The target is a metal-binding protein from Halobacteriales: MQKTELLHLHSLFAELKRHLEREDAIDGPLEPYESMAVRPAHAHRSKDRHREATIELASTIADELAKNSKYADDGQVSTAAADG

The starting antibody Fv, numbered sequentially along each of its heavy and light chains: VH: QVQLVQSGAEVKKPGASVKVSCKASGYTFTKYAIHWVRQAPGQGLEWMGWIKTKRGGTNYAQKFQGRVTMTRDTSISTAYMELSRLRSDDTAVYYCARTNYGYDSDGDNPKGYWGQGTLVTVSS VL: DIQMTQSPSSLSASVGDRVTITCRASQSIYYFLNWYQQKPGKAPKLLIYAADNLASGVPSRFSGSGSGTDFTLTISSLQPEDFATYYCQQNKRTPYTFGQGTKVEIK

Predicted starting complex, target first:
């Protein structure tokens, strides 16, 4: 994946995160993503930093939607554990 | 100005419980999580767990699972850590610490946000 | 659990010395590494977050480097106020374990 494509993907997930936070659909802060301190606007950060941040963000959003959102059935814990 | 002010020192006997409070100010309490870290005399730092303050979700280190309970009262911006069935090796300073980032954070440079610590002494 | 091993456990140095402290993780933690400074009777002070980012208000003589399993804290010119104990901490996976600490003493 080219760095510019990765930055667009990172931006997409970051916007989704903000939307879900404002709608109270997820329970923040989203660790470990928040602590990486890498945001889509940090174009000077390496491709590896952005790739790892994007993966962690996507994975954490999925986990939070499964367990702490109004999309989860009756507060039942459902893990969508990703391989790797 | 972010501040975390902890409850005062406590002396307990083995088998008792202790509940340490951590009152937050200077930020929106429900946007950030609180970690608890302890330090036995002359020893290093030991992470105990965290609590997400909005919905009360917790994560405990396995070592403390079954003995620790972390709670919060959002009406007074206060987090609590309760440790039960105390032993002498639970003698330590207990710290609360806020996460560097919360909801809708821009990734600004953090300062680190720690309480002053609470000494808990467990002795017969 | 991810083990964090600091080296050395202690060191003696003079004002003006370059000081290097290392931290090794038992598995890859990418960039999820913090450095703290602690003085007796005080809470830990954040120095470095995400391996190489300087925390607000921390002097530029402090720097962090590394990724994966091997990390370094460097103090380019040691000052009297830098005599303290230093801890690394990983925050990749819970429990967010600390290294055992490195005590920096005056020679």
């Amino acid at each position: 994946m080219q760095k510019t494509e990765l930055l667009h993907l990172h931006s997409l997930f970051a916007e989704l995160k903000r939307h879900l936070e404002r709608e109270d659909a997820i329970d923040g802060p989203l660790e470990p993503y928040e602590s990486m301190a890498v945001r889509p606007a940090h174009a000077h950060r390496s491709k590896d930093r952005h790739r790892e941040a994007t993966i962690e963000l996507a994975s954490t959003i999925a986990d939070e939607l499964a367990k702490n959102s109004k999309y989860a059935d009756d507060g039942q814990v459902s893990t969508a554990a990703a391989d790797g | 100005q972010v501040q975390l002010v902890q409850s005062g020192a406590e002396v307990k006997k083995p088998g008792a419980s202790v509940k340490v409070s951590c009152k937050a100010s200077g930020y929106t309490f429900t946007k950030y999580a609180i970690h608890w870290v302890r330090q036995a005399p002359g020893q290093g730092l030991e992470w105990m767990g965290w609590i997400k303050t909005k919905r009360g979700g917790t994560n405990y280190a396995q070592k403390f699972q079954g003995r620790v309970t972390m709670t919060r009262d959002t009406s007074i911006s206060t987090a609590y850590m309760e440790l039960s069935r105390l032993r002498s090796d639970d003698t330590a300073v207990y710290y609360c610490a806020r996460t560097n980032y919360g909801y809708d954070s821009d990734g600004d440079n953090p300062k680190g946000y720690w309480g002053q610590g609470t000494l808990v002494t467990v002795s017969s | 659990d991810i083990q964090m091993t600091q080296s050395p456990s202690s060191l003696s140095a003079s004002v003006g010395d370059r000081v290097t402290i290392t931290c090794r993780a038992s598995q890859s933690i990418y960039y999820f590494l913090n450095w703290y400074q602690q003085k007796p009777g005080k809470a830990p002070k954040l120095l470095i977050y995400a391996a190489d980012n300087l925390a607000s208000g921390v002097p530029s003589r402090f720097s962090g480097s590394g990724s994966g399993t091997d990390f370094t804290l460097t103090i380019s010119s040691l000052q009297p106020e830098d005599f303290a104990t230093y801890y690394c901490q990983q925050n990749k996976r819970t429990p967010y374990t600390f290294g055992q600490g490195t005590k920096v003493e005056i020679k």

All structures and binding outcomes here are computer predictions, not measurements.

## Mutant 1: heavy 33 and light 31

Heavy p.Ala33Ile with light p.Tyr31Asn is predicted to outperform the starting design. In CDR-H1, isoleucine keeps alanine's contact with target Pro29 and offers the ring more nonpolar surface. In CDR-L1, tyrosine lies against target Arg49 and Glu52, whereas the smaller asparagine only grazes Met36 and Arg49. Neighbouring light Tyr30 now reaches Met36. We cannot divide the credit between the swaps, and both carry forward.

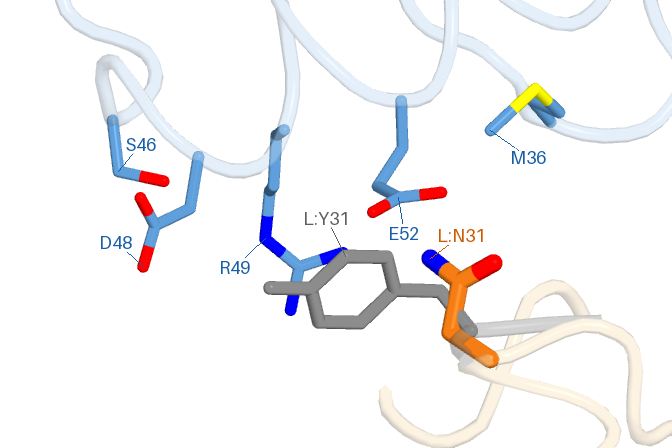
Light p.Tyr31Asn, with the old side chain in gray, the new one in orange and target residues, including Met36, Arg49 and Glu52, in blue. These views use one predicted model apiece and draw its polar contacts as dashes; some don't hold up in repeat predictions, and the text doesn't count them.

## Mutant 2: heavy 33

Heavy p.Ile33Tyr is predicted to be worse than the best design so far. Tyrosine still rests on target Pro29, and it adds contact with Glu31 and a hydrogen bond to the Pro29 backbone. Heavy Lys52, however, loses its own bond to that backbone. The large ring may disturb a better-placed neighbour, so Ile33 stays.

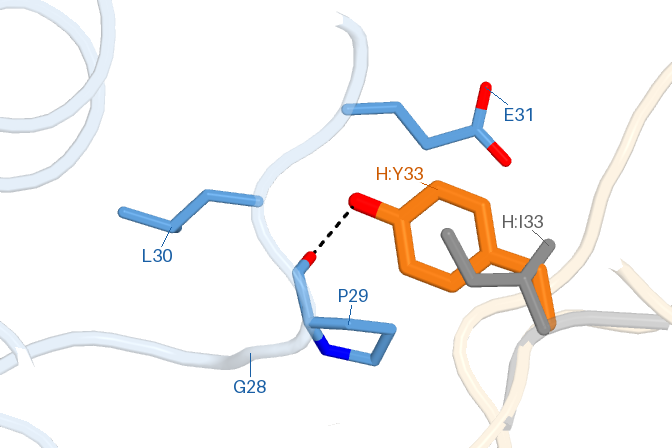
Heavy p.Ile33Tyr beside target Pro29 and Glu31.

## Mutant 3: light 32

In silico, light p.Phe32Met looks like an upgrade. Phenylalanine at this CDR-L1 position sits against target Pro32 and Met36. Methionine keeps these contacts and adds Ser35, perhaps because a flexible chain follows the helix surface more closely than a rigid ring. Heavy Lys52 and Tyr103 also settle against the target's Gly28–Pro29 stretch. Note that the gain comes despite lost salt bridges from light Asp52 to target Arg49 and from light Lys92 to target Glu56. This mutant becomes the best design so far.

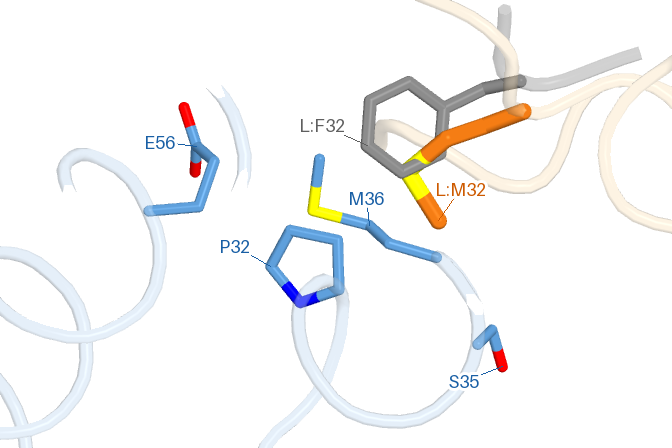
Light p.Phe32Met among target Pro32, Ser35 and Met36.

## Mutant 4: heavy 33 and light 31

With heavy p.Ile33Pro and light p.Asn31Tyr, the modelled association seems to deteriorate. Proline still meets target Pro29, but it has less reach than isoleucine and constrains the backbone. Light Asn31 by now hydrogen-bonds to the target Met36 backbone and leans on Arg49. Tyrosine preserves this and adds packing against Met36. Meanwhile heavy Tyr103 leaves target Glu21 and Gly28 and meets Arg39. Proline is a plausible cause of the loss, but it is not tested alone. Neither swap is kept.

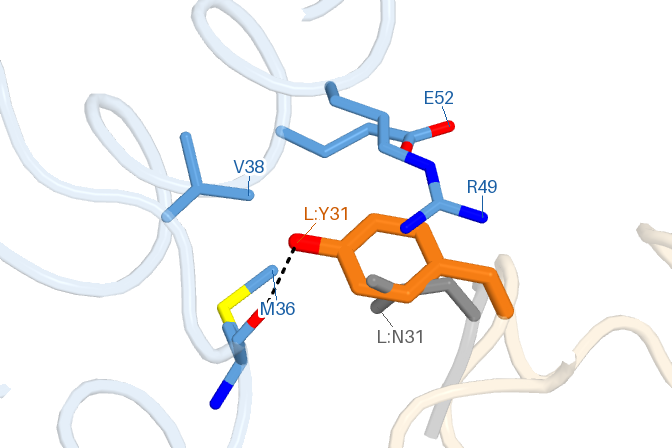
Light p.Asn31Tyr near target Met36 and Arg49.

## Mutant 5: heavy 104 and light 31

Under heavy p.Asp104Glu and light p.Asn31Tyr, predicted binding is essentially unaffected. In CDR-H3, aspartate only brushes target Lys17, Arg18 and Glu21, while the longer glutamate forms a salt bridge with Arg22. Light Tyr31 behaves as in mutant 4, which adds to the suspicion against proline there. Light Asp52 regains target Arg49, but light Asn53 loses its hydrogen bond to Arg45. Gains and losses may cancel, and the swaps are dropped.

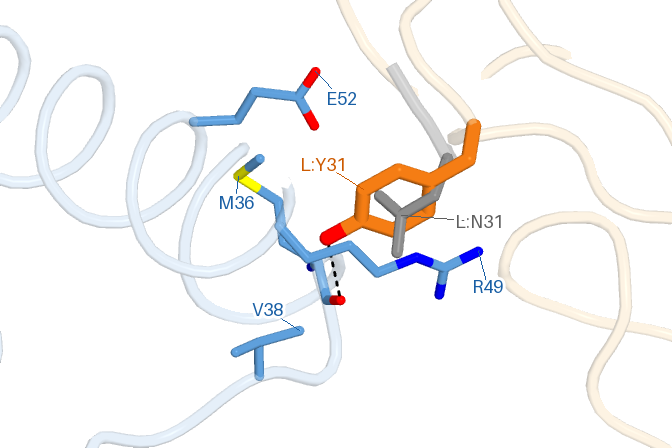
Light p.Asn31Tyr with target Met36, Val38, Arg49 and Glu52.

## Mutant 6: heavy 52

Heavy p.Lys52Tyr is predicted to underperform the best design so far by a wide margin. This CDR-H2 lysine hydrogen-bonds to the backbone of target Asp27 and Pro29, lies along Asp27 and Gly28, and forms a salt bridge with Glu64. Tyrosine covers the same loop but makes none of those polar links. A long, positively charged side chain apparently suits this acidic site, and new bonds elsewhere, such as heavy Arg55 to target Asp27, do not compensate. Lys52 stays.

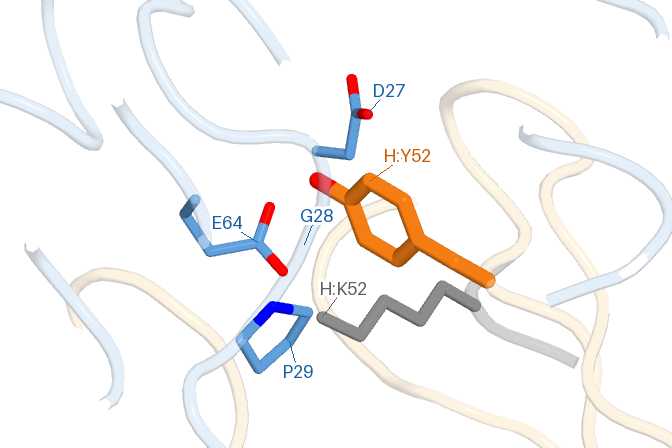
Heavy p.Lys52Tyr beside target Asp27, Gly28, Pro29 and Glu64.

## Mutant 7: light 94 and 96

Light p.Thr94Ser with light p.Tyr96Leu is computed to be about equivalent to the best design so far. Both positions are in CDR-L3. Neither threonine nor serine holds a steady contact with the target, and leucine gives up only tyrosine's faint touch on target Glu31. With so little at stake at the interface, a neutral result makes sense. Neither swap is adopted.

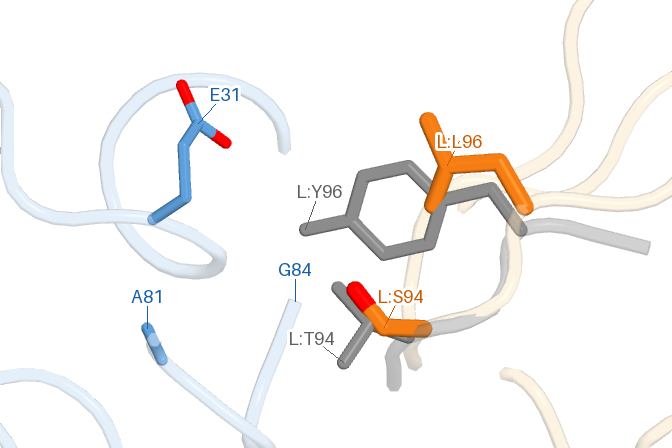
Light p.Thr94Ser and p.Tyr96Leu, with target Glu31, Ala81 and Gly84.

## Mutant 8: heavy 103

Heavy p.Tyr103Phe looks like a wash in silico. The CDR-H3 tyrosine lies against target Glu21, Gly28 and Pro29, while phenylalanine retains only Glu21. Heavy Lys52 also slips off Gly28. We can infer that the hydroxyl and these loop contacts add little in this setting. Tyr103 remains.

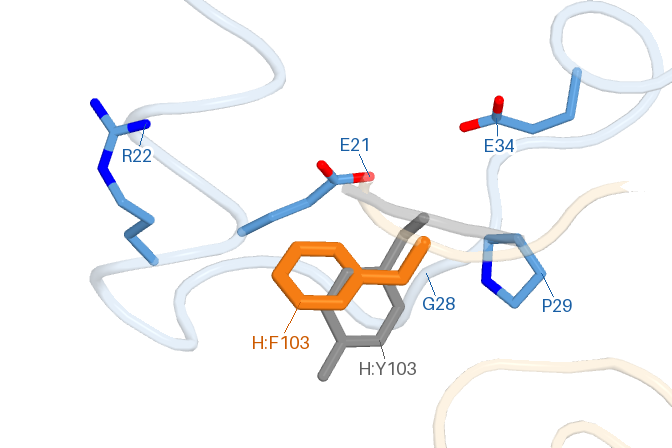
Heavy p.Tyr103Phe near target Glu21, Gly28 and Pro29.

## Mutant 9: heavy 31

With heavy p.Lys31Asn, the predicted association seems to hold. Lysine and asparagine alike make only glancing contact with target Pro29 from the edge of the site. Unlike heavy Lys52, this CDR-H1 lysine has no salt bridge to lose, which probably explains why its charge is dispensable. The swap is not carried forward.

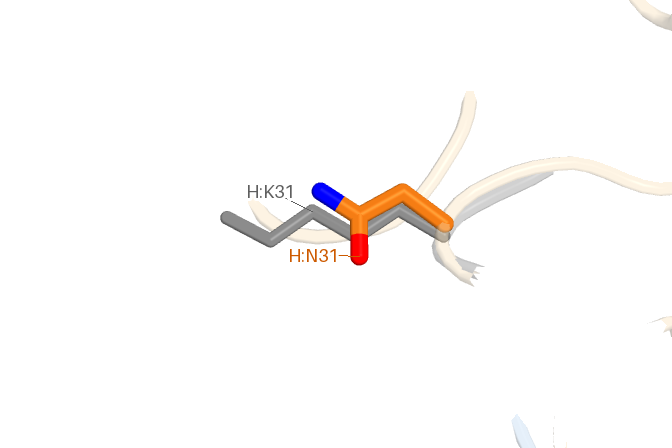
Heavy p.Lys31Asn, with no target residue close enough to be drawn.

## Mutant 10: heavy 52 and 59

Under heavy p.Lys52Tyr and heavy p.Asn59Leu, predicted binding is worse. Tyrosine again covers target Asp27 to Pro29 without lysine's backbone bonds or its bridge to Glu64. Further along CDR-H2, leucine reaches Ala81 near the target's C-terminus, where asparagine has no lasting partner. The drop is milder than with Tyr52 alone, so this nonpolar contact may repay part of the cost. Both swaps are discarded.

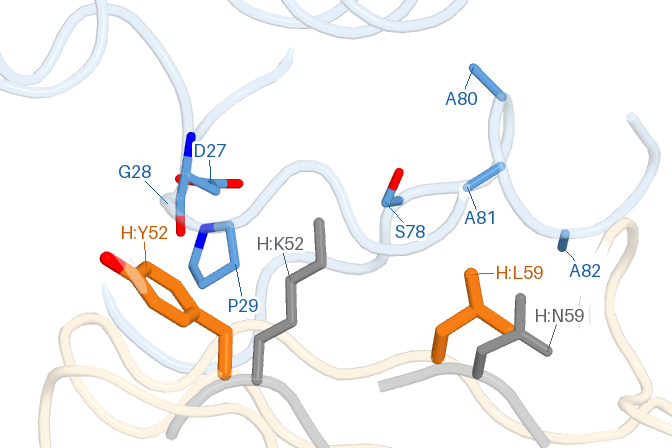
Heavy p.Lys52Tyr and p.Asn59Leu, with target Asp27, Gly28, Pro29 and Ala81.

## Mutant 11: light 32 and 96

Light p.Met32Phe with light p.Tyr96Arg is predicted to fall far short of the best design so far. Restoring phenylalanine removes this position's contact with target Ser35. Nearby, light Asn31 loses its bond to the Met36 backbone, and light Tyr30 lets go of Glu56. Arginine, like tyrosine, merely skims target Glu31, so it brings in a charge without a salt bridge. The result agrees with mutant 3 in favoring methionine, though arginine may deepen the loss. Neither swap is kept.

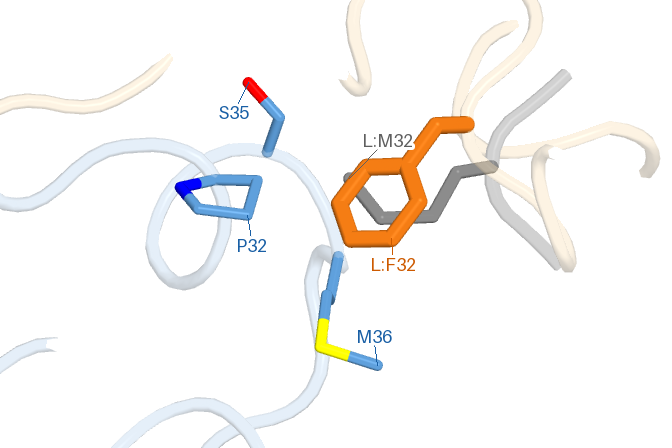
Light p.Met32Phe beside target Pro32, Ser35 and Met36.

## Mutant 12: heavy 32

Heavy p.Tyr32Phe is predicted to be on a par with the best design so far. Either ring in this CDR-H1 position only just reaches target Pro29, and the hydroxyl has no evident target partner. Elsewhere, the heavy Asp104 backbone gains a hydrogen bond to target Glu21, but the like charges of these residues also draw close. Tyr32 is retained.

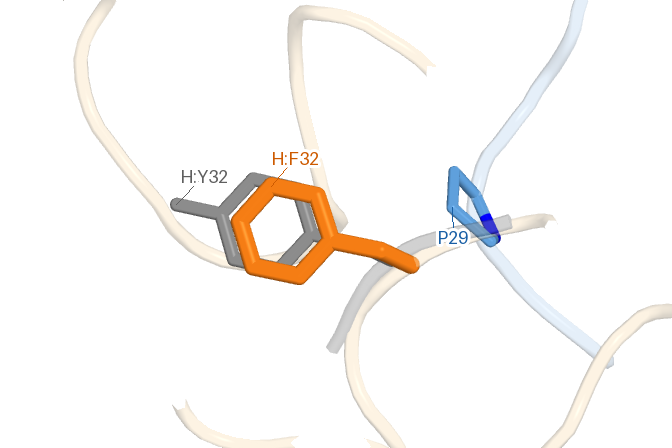
Heavy p.Tyr32Phe near target Pro29.

## Mutant 13: heavy 101

In silico, heavy p.Tyr101Leu looks like an even trade. In CDR-H3, tyrosine rests on target Glu34 and Ala37, and leucine rests on Ser35 and Ala37. A sizeable hydrophobic side chain over Ala37 seems sufficient, whether aromatic or not. With no gain, Tyr101 stays.

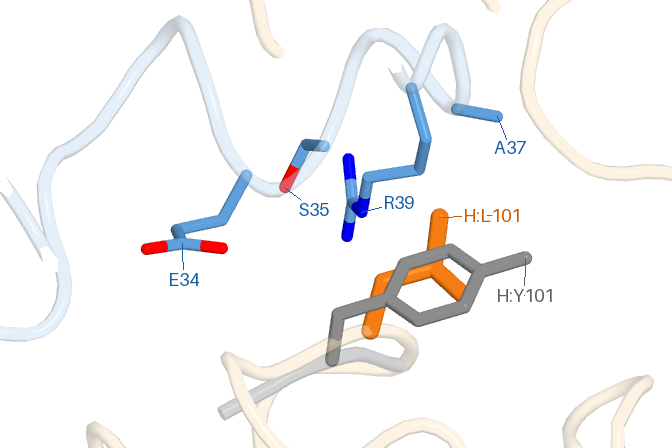
Heavy p.Tyr101Leu next to target Glu34, Ser35 and Ala37.

## Mutant 14: light 31 and 91

With light p.Asn31Phe and light p.Asn91Leu, the modelled association seems to improve. Phenylalanine gives up asparagine's backbone bond to target Met36 but spreads across Met36, Val38, Arg49 and Glu52. Nonpolar side chains and the stems of charged ones can make a good bed for a ring. In CDR-L3, leucine touches target Pro32 and Ser35 as lightly as asparagine does. The light Ala50 backbone now bonds to target Arg49, and the bridges from light Asp52 to Arg49 and light Lys92 to Glu56 return.

Phe31 shows the clearer change in contacts, but mutants with the similar Tyr31 bring no gain over Asn31, and Leu91 may contribute. Both swaps enter the best design so far.

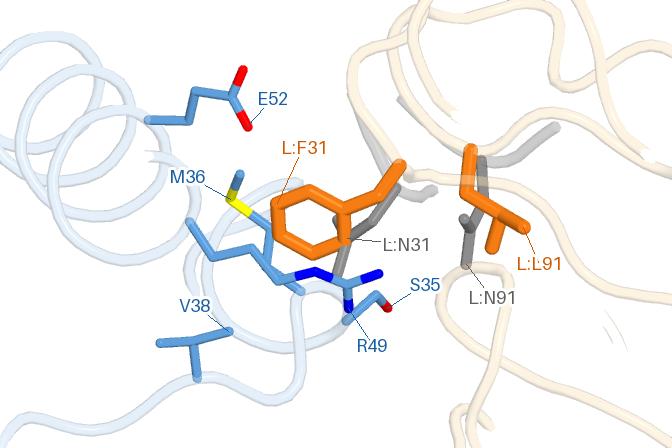
Light p.Asn31Phe and p.Asn91Leu, with target Ser35, Met36, Val38, Arg49 and Glu52.

## Mutant 15: heavy 102 and light 49

Under heavy p.Gly102Lys and light p.Tyr49Lys, predicted binding is much worse. The CDR-H3 glycine lightly touches target Pro29 and Glu34, whereas lysine skirts Arg39, a like charge. Light Tyr49, a framework residue, covers target Ala37, but its replacement hardly reaches Ser35 and Ala37. Heavy Tyr101 leaves Ala37 too. Uncovering this nonpolar spot could explain the loss, as could the unpaired charges or the removal of a flexible glycine. Both swaps are dropped.

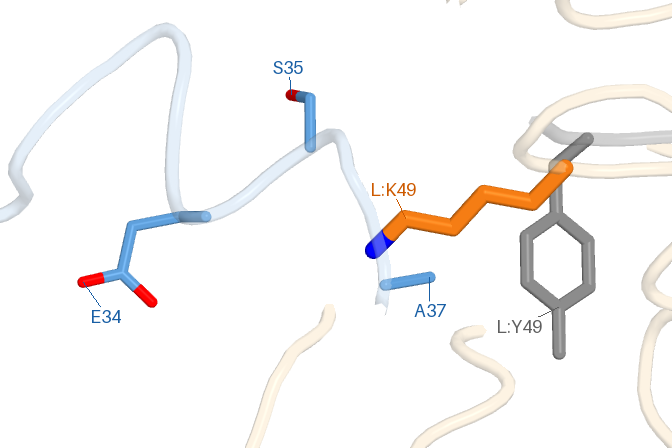
Light p.Tyr49Lys beside target Glu34, Ser35 and Ala37.

## Mutant 16: heavy 52 and light 49

Heavy p.Lys52Asn with light p.Tyr49Val is predicted to trail the best design so far badly. Short, neutral asparagine only brushes target Asp27 and Pro29, losing lysine's backbone bonds and the Glu64 bridge. Valine is hydrophobic but scarcely reaches target Ala37. Heavy Arg55 also loses its bond to the target Asp24 backbone. Either swap could be costly, and neither is kept.

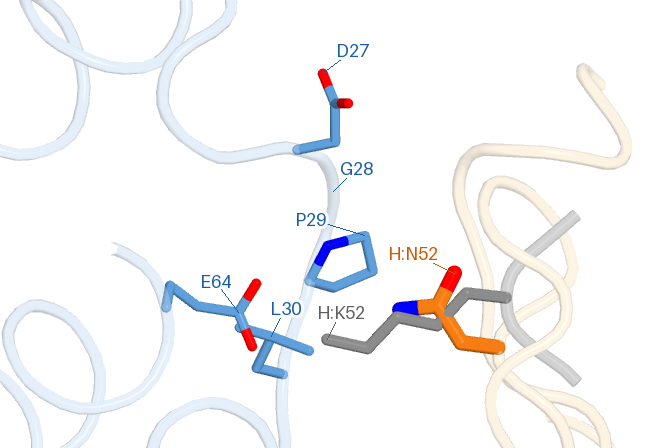
Heavy p.Lys52Asn near target Asp27, Pro29 and Glu64.

## The overall best design

Mutant 14 is the overall best, carrying heavy p.Ala33Ile and light p.Tyr31Phe, p.Phe32Met and p.Asn91Leu. It is predicted to bind far better than the start, with a confidently modelled interface.

Its sequence is: VH: QVQLVQSGAEVKKPGASVKVSCKASGYTFTKYIIHWVRQAPGQGLEWMGWIKTKRGGTNYAQKFQGRVTMTRDTSISTAYMELSRLRSDDTAVYYCARTNYGYDSDGDNPKGYWGQGTLVTVSS VL: DIQMTQSPSSLSASVGDRVTITCRASQSIYFMLNWYQQKPGKAPKLLIYAADNLASGVPSRFSGSGSGTDFTLTISSLQPEDFATYYCQQLKRTPYTFGQGTKVEIK

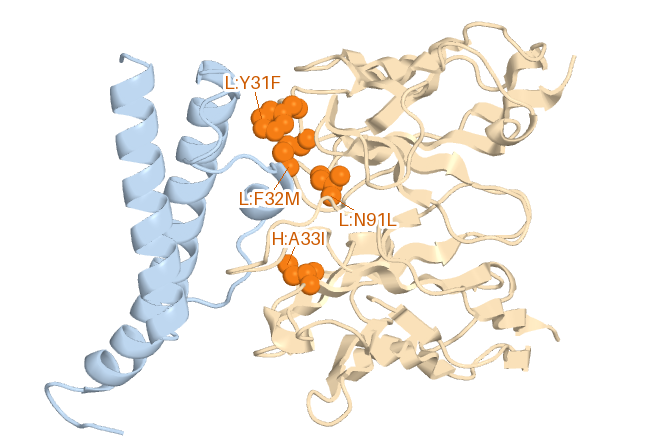
The whole final complex, with the target in pale blue, the binder in pale orange and side chains that differ from the start as orange spheres.

## What this target wants

At the target's acidic Asp24–Pro29 loop, the predictions favor long, basic side chains. Heavy Lys52 has the strongest support, linking the loop backbone to Glu64, while heavy Lys54 and Arg55 pair with Asp24 in the model. Against target Pro29, a branched aliphatic residue at heavy 33 is preferred to tyrosine.

Around target Pro32 to Val38, they favor fitted hydrophobic contact: flexible methionine at light 32, phenylalanine at light 31 together with leucine at light 91, and cover for Ala37 from light Tyr49 and a tyrosine or leucine at heavy 101. Alongside, light Asp52 pairs with target Arg45 and Arg49, and light Lys92 with Glu56. Heavy 31, 32 and 103 and light 94 tolerate the modest swaps tried.

The predictions argue against removing heavy Lys52 or returning light 32 to phenylalanine. With less certainty, since these come in pairs, they also disfavor proline at heavy 33, replacing light Tyr49, and unpartnered positive charges at heavy 102 or light 96.